Mutating a minibinder against a Bacillaceae isochorismatase

The target is an isochorismatase from Bacillaceae: MSKSALVIIDVQNAMFDEGVYNGEQLLEELQMLIVTARESSVPIFHVQHNEAPGESLENGSVGWEIRQEITPKGQDVVIQKTTPDAFYRTNFLDELMRYEVEHLLVTGIQTEVCVDTTMRSAFNHGYKVSLVSDAHSTFDNEILTADKIIAHHNQTLRFFGKVIKRNECTF

Starting binder: RRRFRRGGGPLDDLEEDALEEARRPFNEIRDAAIREQLRIYAETGDEAVLEELGRFLRALRAELKAVEAGIEREFEALRRQ

Predicted starting complex, target first:
Amino acid sequence: MSKSALVIIDVQNAMFDEGVYNGEQLLEELQMLIVTARESSVPIFHVQHNEAPGESLENGSVGWEIRQEITPKGQDVVIQKTTPDAFYRTNFLDELMRYEVEHLLVTGIQTEVCVDTTMRSAFNHGYKVSLVSDAHSTFDNEILTADKIIAHHNQTLRFFGKVIKRNECTF
Amino acid sequence: RRRFRRGGGPLDDLEEDALEEARRPFNEIRDAAIREQLRIYAETGDEAVLEELGRFLRALRAELKAVEAGIEREFEALRRQ
């Protein structure tokens, strides 16, 4: 059995203030995953994005705070990042090695940016990766609606790992 | 059709299918319990609700792990034939 970790990317207040697609349902799926992970002694890694002063994710602002519904607790790990790649110039790899993690369950925001980038980076670092298909989200952009971006990435990212529904996840 | 597929032989695919099938009813029970107990906790603030949930989920997980181990032993035996 591979040692798993739950990875929750950038689920921060500003994303919800800006109207992330299906934000309430995303939080519900994440709460289910968190309860399941804790009861199975699976470590939880929150990735928190930081922006410069004046931007919506400015370090220390209300917008920057991780959503109250999934507040990091006790032994949860919080990784601070400034790029889409949770590995780039962070302690993420060191922390994953300390917990002897072999498999990442990836969730969070944005599907096509930080989720995509981090999943591919994890694959390149040699991790087994599973994307939780109903536990990531994004925004409409000029080209595609959020639902189409999500569906497209659930198909494309199968190249880099498994894509599984939240209710099919076990620890 | 599919360009990429999971590797392994026919017994690996059958074992994964068997494990997924065994997990499904346990996951359904797990999810129902979490939803109901979190709803009650939100309404009452009673910490005993969360403690009961934790005990139930631990027991449920232990039962599933035993079922999974049985399936894995069956496929290990099949591979030796």

Every structure and verdict here comes from a computational prediction, not a measurement.

1. The first variant makes R30→A and L53→M in the starting binder, our initial parent. R30 rests on target T36 and hydrogen-bonds to the backbone of target N167 and C169, despite the like charge of target R166 nearby; L53 grazes target V35. The prediction is a large loss in affinity. No reliable binding pose emerges. Alanine cannot replace those hydrogen bonds, which makes it the likelier cause, though neither mutation is tested alone.

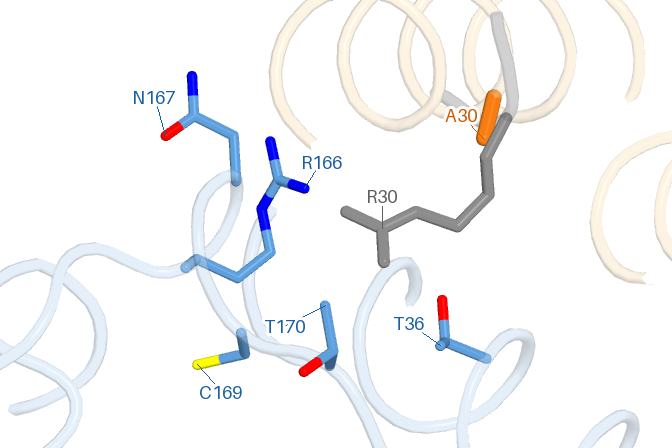
R30→A near target T36, R166, N167, C169 and T170, with the old side chain gray, the new one orange and target residues blue. Throughout, dashed lines are the polar contacts of just the one model drawn; the text goes by what most predictions agree on, which may be fewer bonds.

2. The binder is altered by D31→N and E68→D. D31 lies against target M32 and forms a salt bridge with target R166, while E68 only brushes target M1. The modelled grip is greatly loosened, with no convincing placement on the target. Asparagine keeps aspartate's size but drops its charge, so the missing salt bridge is a reasonable suspect.

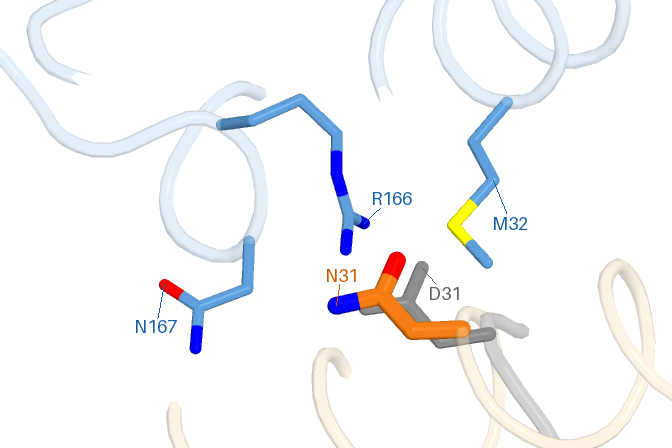
D31→N with target M32, R166 and N167.

3. Next come L57→A and L64→I, both in the second helix. L57 leans on target E39, and L64 hardly reaches target T170. Versus the parent, this variant is predicted to be much the weaker binder. Its pose is uncertain, but alanine may be too short to cover the hydrocarbon stem of that glutamate.

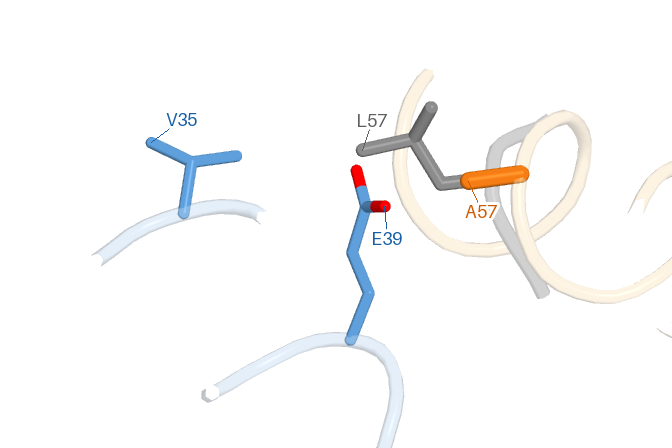
L57→A with target V35 and E39.

4. D31→R and R61→E reverse two charges. D31 pairs with target R166, and R61 hydrogen-bonds to target S40 and the backbone of target F171. Honestly, this mutant looks like a big step backward in the model, which finds no dependable pose. Either mutation could be responsible: arginine at 31 would face another positive charge, and glutamate at 61 cannot donate hydrogen bonds as arginine does.

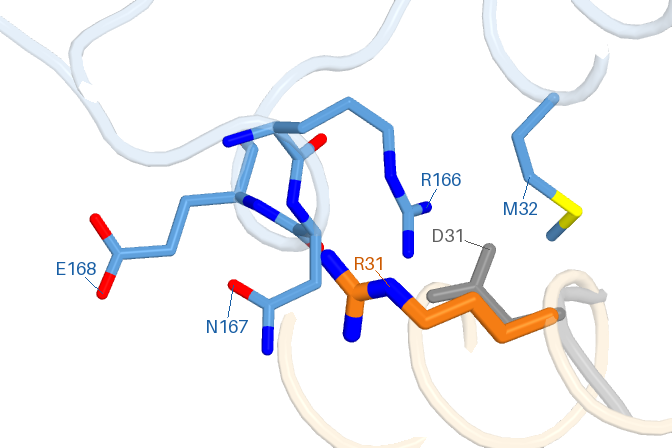
D31→R laid onto the parent's pose, with target M32, R166, N167 and E168.

5. I34→M changes a residue nestled against target M32 and V35, while R61→T changes the partner of target S40 and F171. Once both are made, the binder is expected to grip far more loosely than the parent. There is no trustworthy pose to inspect. Threonine probably lacks the reach of arginine, and flexible methionine may also fit the hydrophobic patch less well.

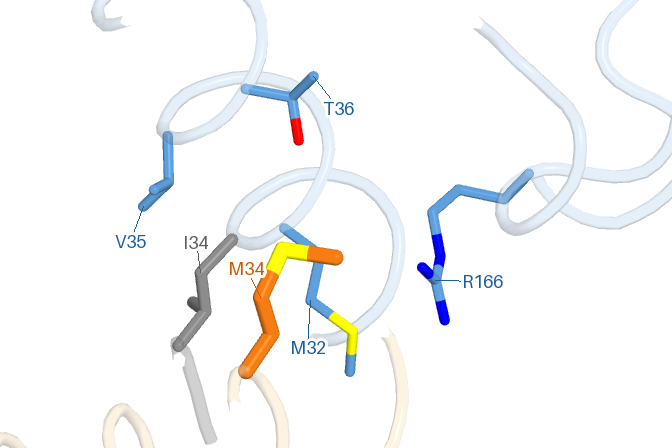
I34→M with target M32, V35, T36 and R166.

6. E20→T and Q37→K alter first-helix residues that have no lasting contact with the target. The computed verdict: stabilizing for binding, so this becomes the parent. Neither new residue settles against the target, and the contacts do not explain the gain.

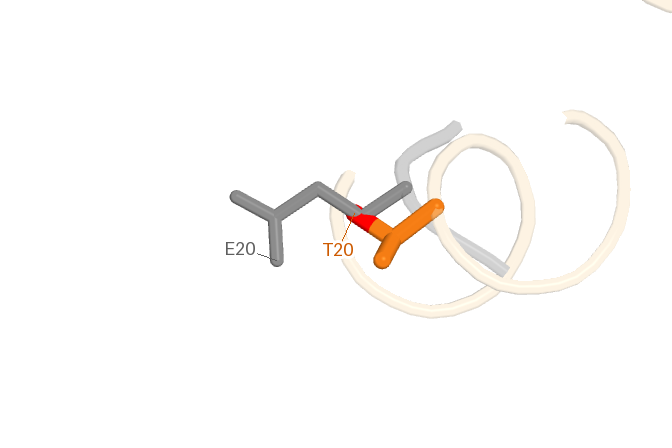
E20→T, with no target residue close enough to draw.

7. L14→A and E16→D shorten two side chains that likewise make no consistent target contact. The prediction is essentially no change in affinity, and the parent stays. Both replacements also remain off the interface, which probably explains the indifference.

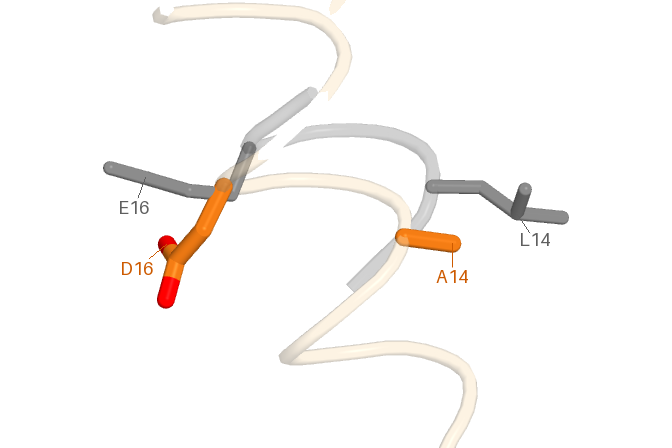
E16→D and L14→A, with no target residue close enough to draw.

8. The binder is altered by I34→V and A59→P. I34 sits on target M32 and V35, whereas A59 has no regular target partner. The modelled grip is tightened, and both mutations carry forward. V34 keeps the same partners and P59 gains none. Elsewhere, binder F26 and N27 pick up target T170 and binder L38 meets target Q31, while binder R58 loses a salt bridge to target E39 and binder R61 stops packing against target S40. A smaller side chain at 34 or a proline-induced bend in the second helix might let the binder settle differently.

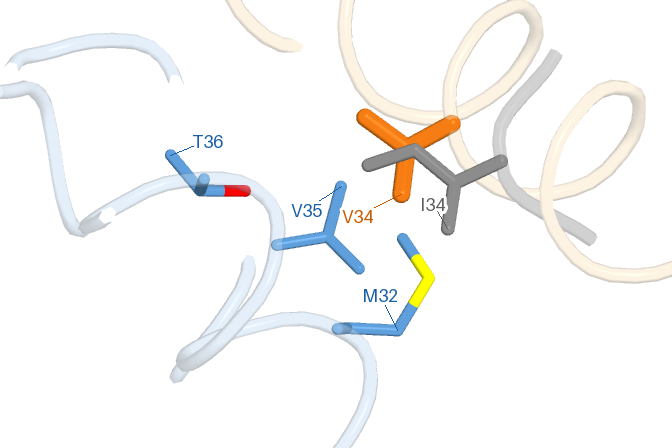
I34→V with target M32, V35 and T36.

9. Here E16→D is paired with E28→R. In this parent E16 just brushes target K162, and E28 has no stable target contact. The variant is predicted to be about as good a binder as the parent, which stays. D16 forms a salt bridge with target K162, and binder R24 forms one with target E168; R28 remains unengaged. Such pairs may earn little because they compete with water.

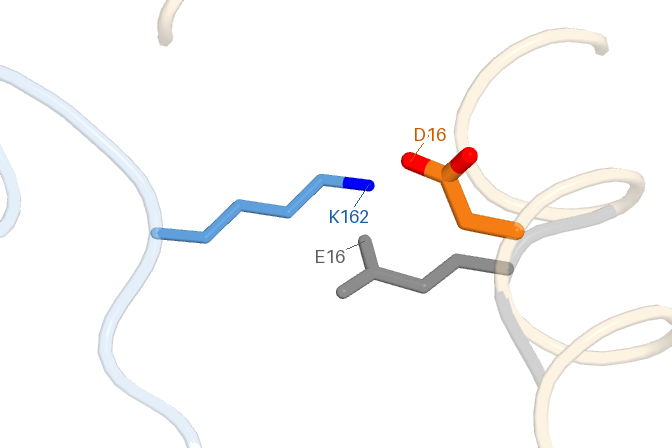
E16→D with target K162.

10. This variant combines R6→W and R61→Q. Loop residue R6 grazes target F159, while R61 now has a salt bridge to target E39 alongside its hydrogen bonds to target S40 and F171. The mutant looks like a step backward in the prediction. W6 lies against target G161 and K162, but Q61 keeps only the S40 bond. Binder F26 and N27 also lose target T170, and binder L38 loses target M32. The new loop packing plausibly fails to repay the charge and reach given up at 61.

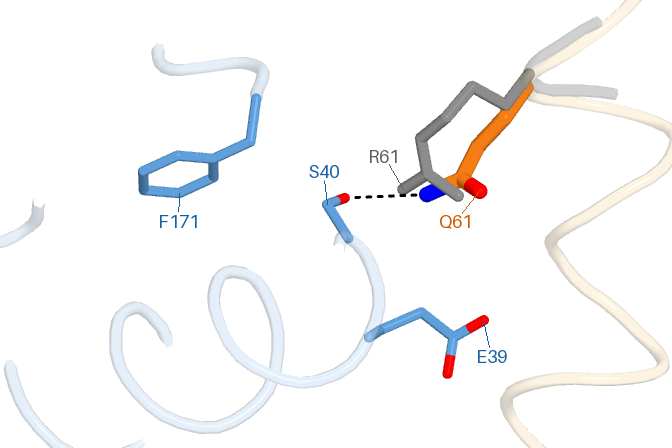
R61→Q with target E39, S40 and F171.

11. N27→R, V34→I, Y41→E and R61→K arrive together. N27 hydrogen-bonds to target N167 and T170, V34 covers target M32 and V35, Y41 skims target K73, and R61 holds target E39, S40 and F171. With these mutations, the binder is expected to grip far more loosely than the parent. R27 keeps the N167 backbone bond but merely rests against target E168 and T170. I34 adds target T36, E41 has no partner, and K61 retains only the salt bridge. Binder K37 and L50 gain contacts, yet binder R23 and F26 leave target T170 and binder L38 leaves target M32. Disruption around the target's C-terminus is a likely cause, though no single mutation can be blamed.

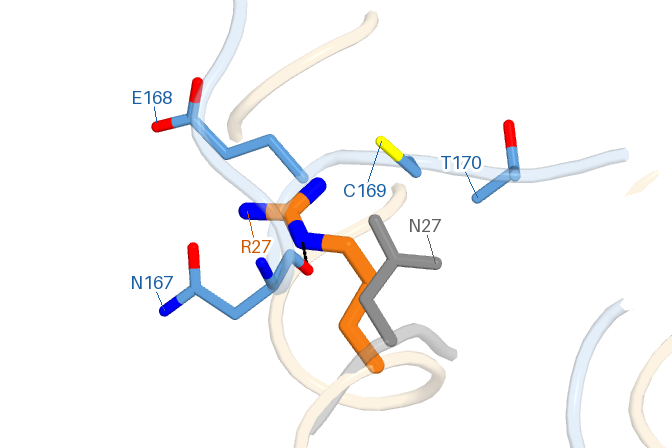
N27→R with target N167, E168, C169 and T170.

12. L14→A is now combined with E28→R, at two positions without persistent target contacts. The computed verdict: neutral for binding, so the parent is kept. Neither new residue engages the target. The salt bridge from binder R24 to target E168 reappears, again apparently worth little.

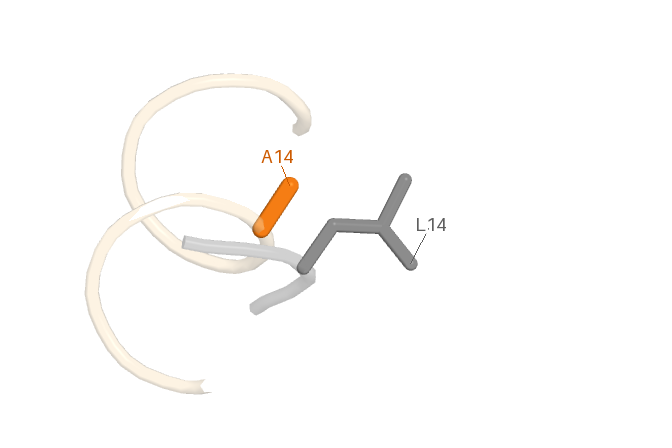
L14→A, with no target residue close enough to draw.

13. This variant carries L14→A, E16→D, I40→L and Y41→V. L14 and I40 have no regular target partners, while E16 and Y41 lightly touch target K162 and K73, respectively. The prediction is a gain in affinity, making this the parent. D16 bridges to target K162, and the other new residues make no lasting contact. Binder R30 loses its bond to target N167, and binder L38 loses target M32. Since L14→A and E16→D appeared in neutral variants, the gain may involve positions 40 and 41 or the whole combination; the contacts do not settle it.

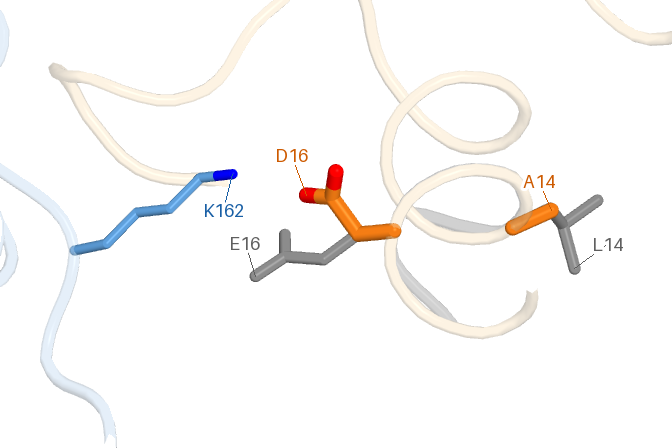
E16→D and L14→A with target K162.

14. The binder is altered by R23→K and L38→P. R23 rests on target T170, and L38 on target Q31 and V35. The modelled grip is loosened. K23 keeps its contact, but P38 loses both. Binder L40, E43 and T44 find new target contacts, while binder E47 loses its salt bridge to target K73 and binder L50 leaves target V35. Proline probably removes useful packing and distorts the first helix.

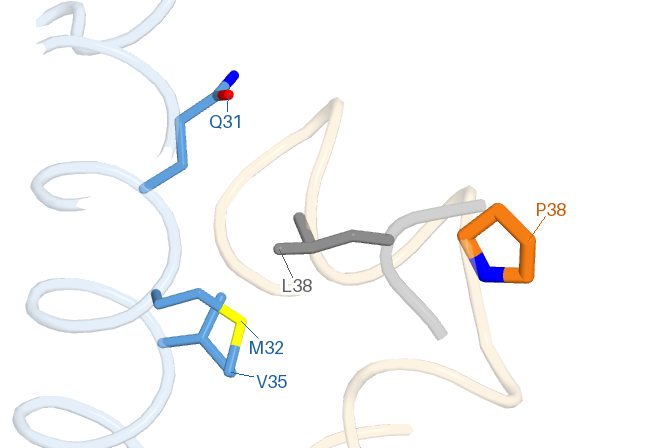
L38→P with target Q31, M32 and V35.

15. F4→R and L38→Y replace the loop residue lying on target F159 and the leucine against target Q31 and V35. Versus the parent, this variant is predicted to bind much more weakly. R4 scarcely reaches target F159. Y38 keeps both partners, but binder L50 loses target V35. Lost aromatic packing, crowding by tyrosine, or both could account for it.

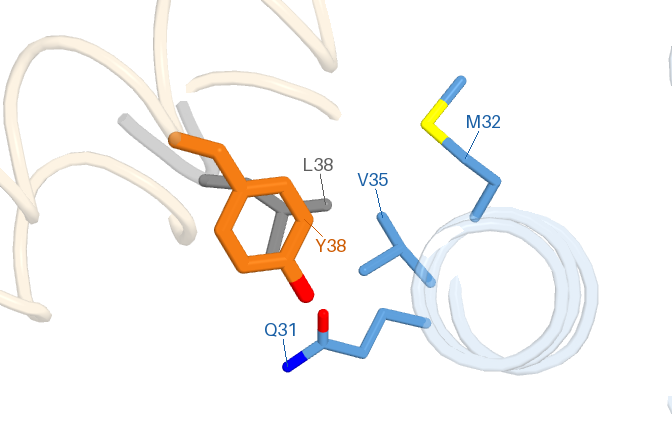
L38→Y with target Q31, M32 and V35.

The best design overall is variant 13, carrying L14→A, E16→D, E20→T, I34→V, Q37→K, I40→L, Y41→V and A59→P. It has a confidently modelled interface and is predicted to bind far better than the start.

Final binder: RRRFRRGGGPLDDAEDDALTEARRPFNEIRDAAVREKLRLVAETGDEAVLEELGRFLRPLRAELKAVEAGIEREFEALRRQ

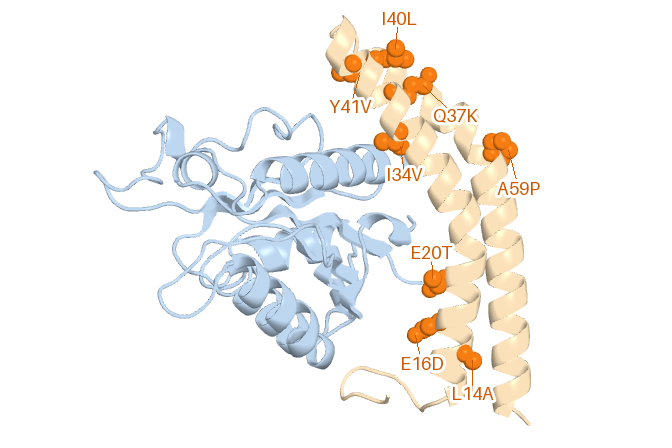
The final complex, with the target pale blue, the binder pale orange and side chains that differ from the start as orange spheres.

So what does this target want? The predictions favor aliphatic side chains over the target helix bearing Q31, M32 and V35, supplied by binder V34, L38 and L50. They also favor keeping an aromatic residue at binder position 4 against target F159, and leucine at 57 against target E39.

Around that packing, they favor specific polar partners. Binder N27 and R30 hydrogen-bond to the target's C-terminal backbone, binder R23 and F26 cover target T170, and binder D31 offers a negative charge to target R166. Arginine at binder position 61 reaches target E39, S40 and F171 at once. Every variant replacing it fares worse, even with lysine, although each carries other mutations too.

With the same caution about combined mutations, the predictions argue against trimming binder positions 30 or 57 to alanine, removing the charge at 31, or putting proline or a bulky ring at 38. Extra salt bridges to target K162 or E168 bring no clear predicted benefit by themselves, while positions with no direct contact can still matter.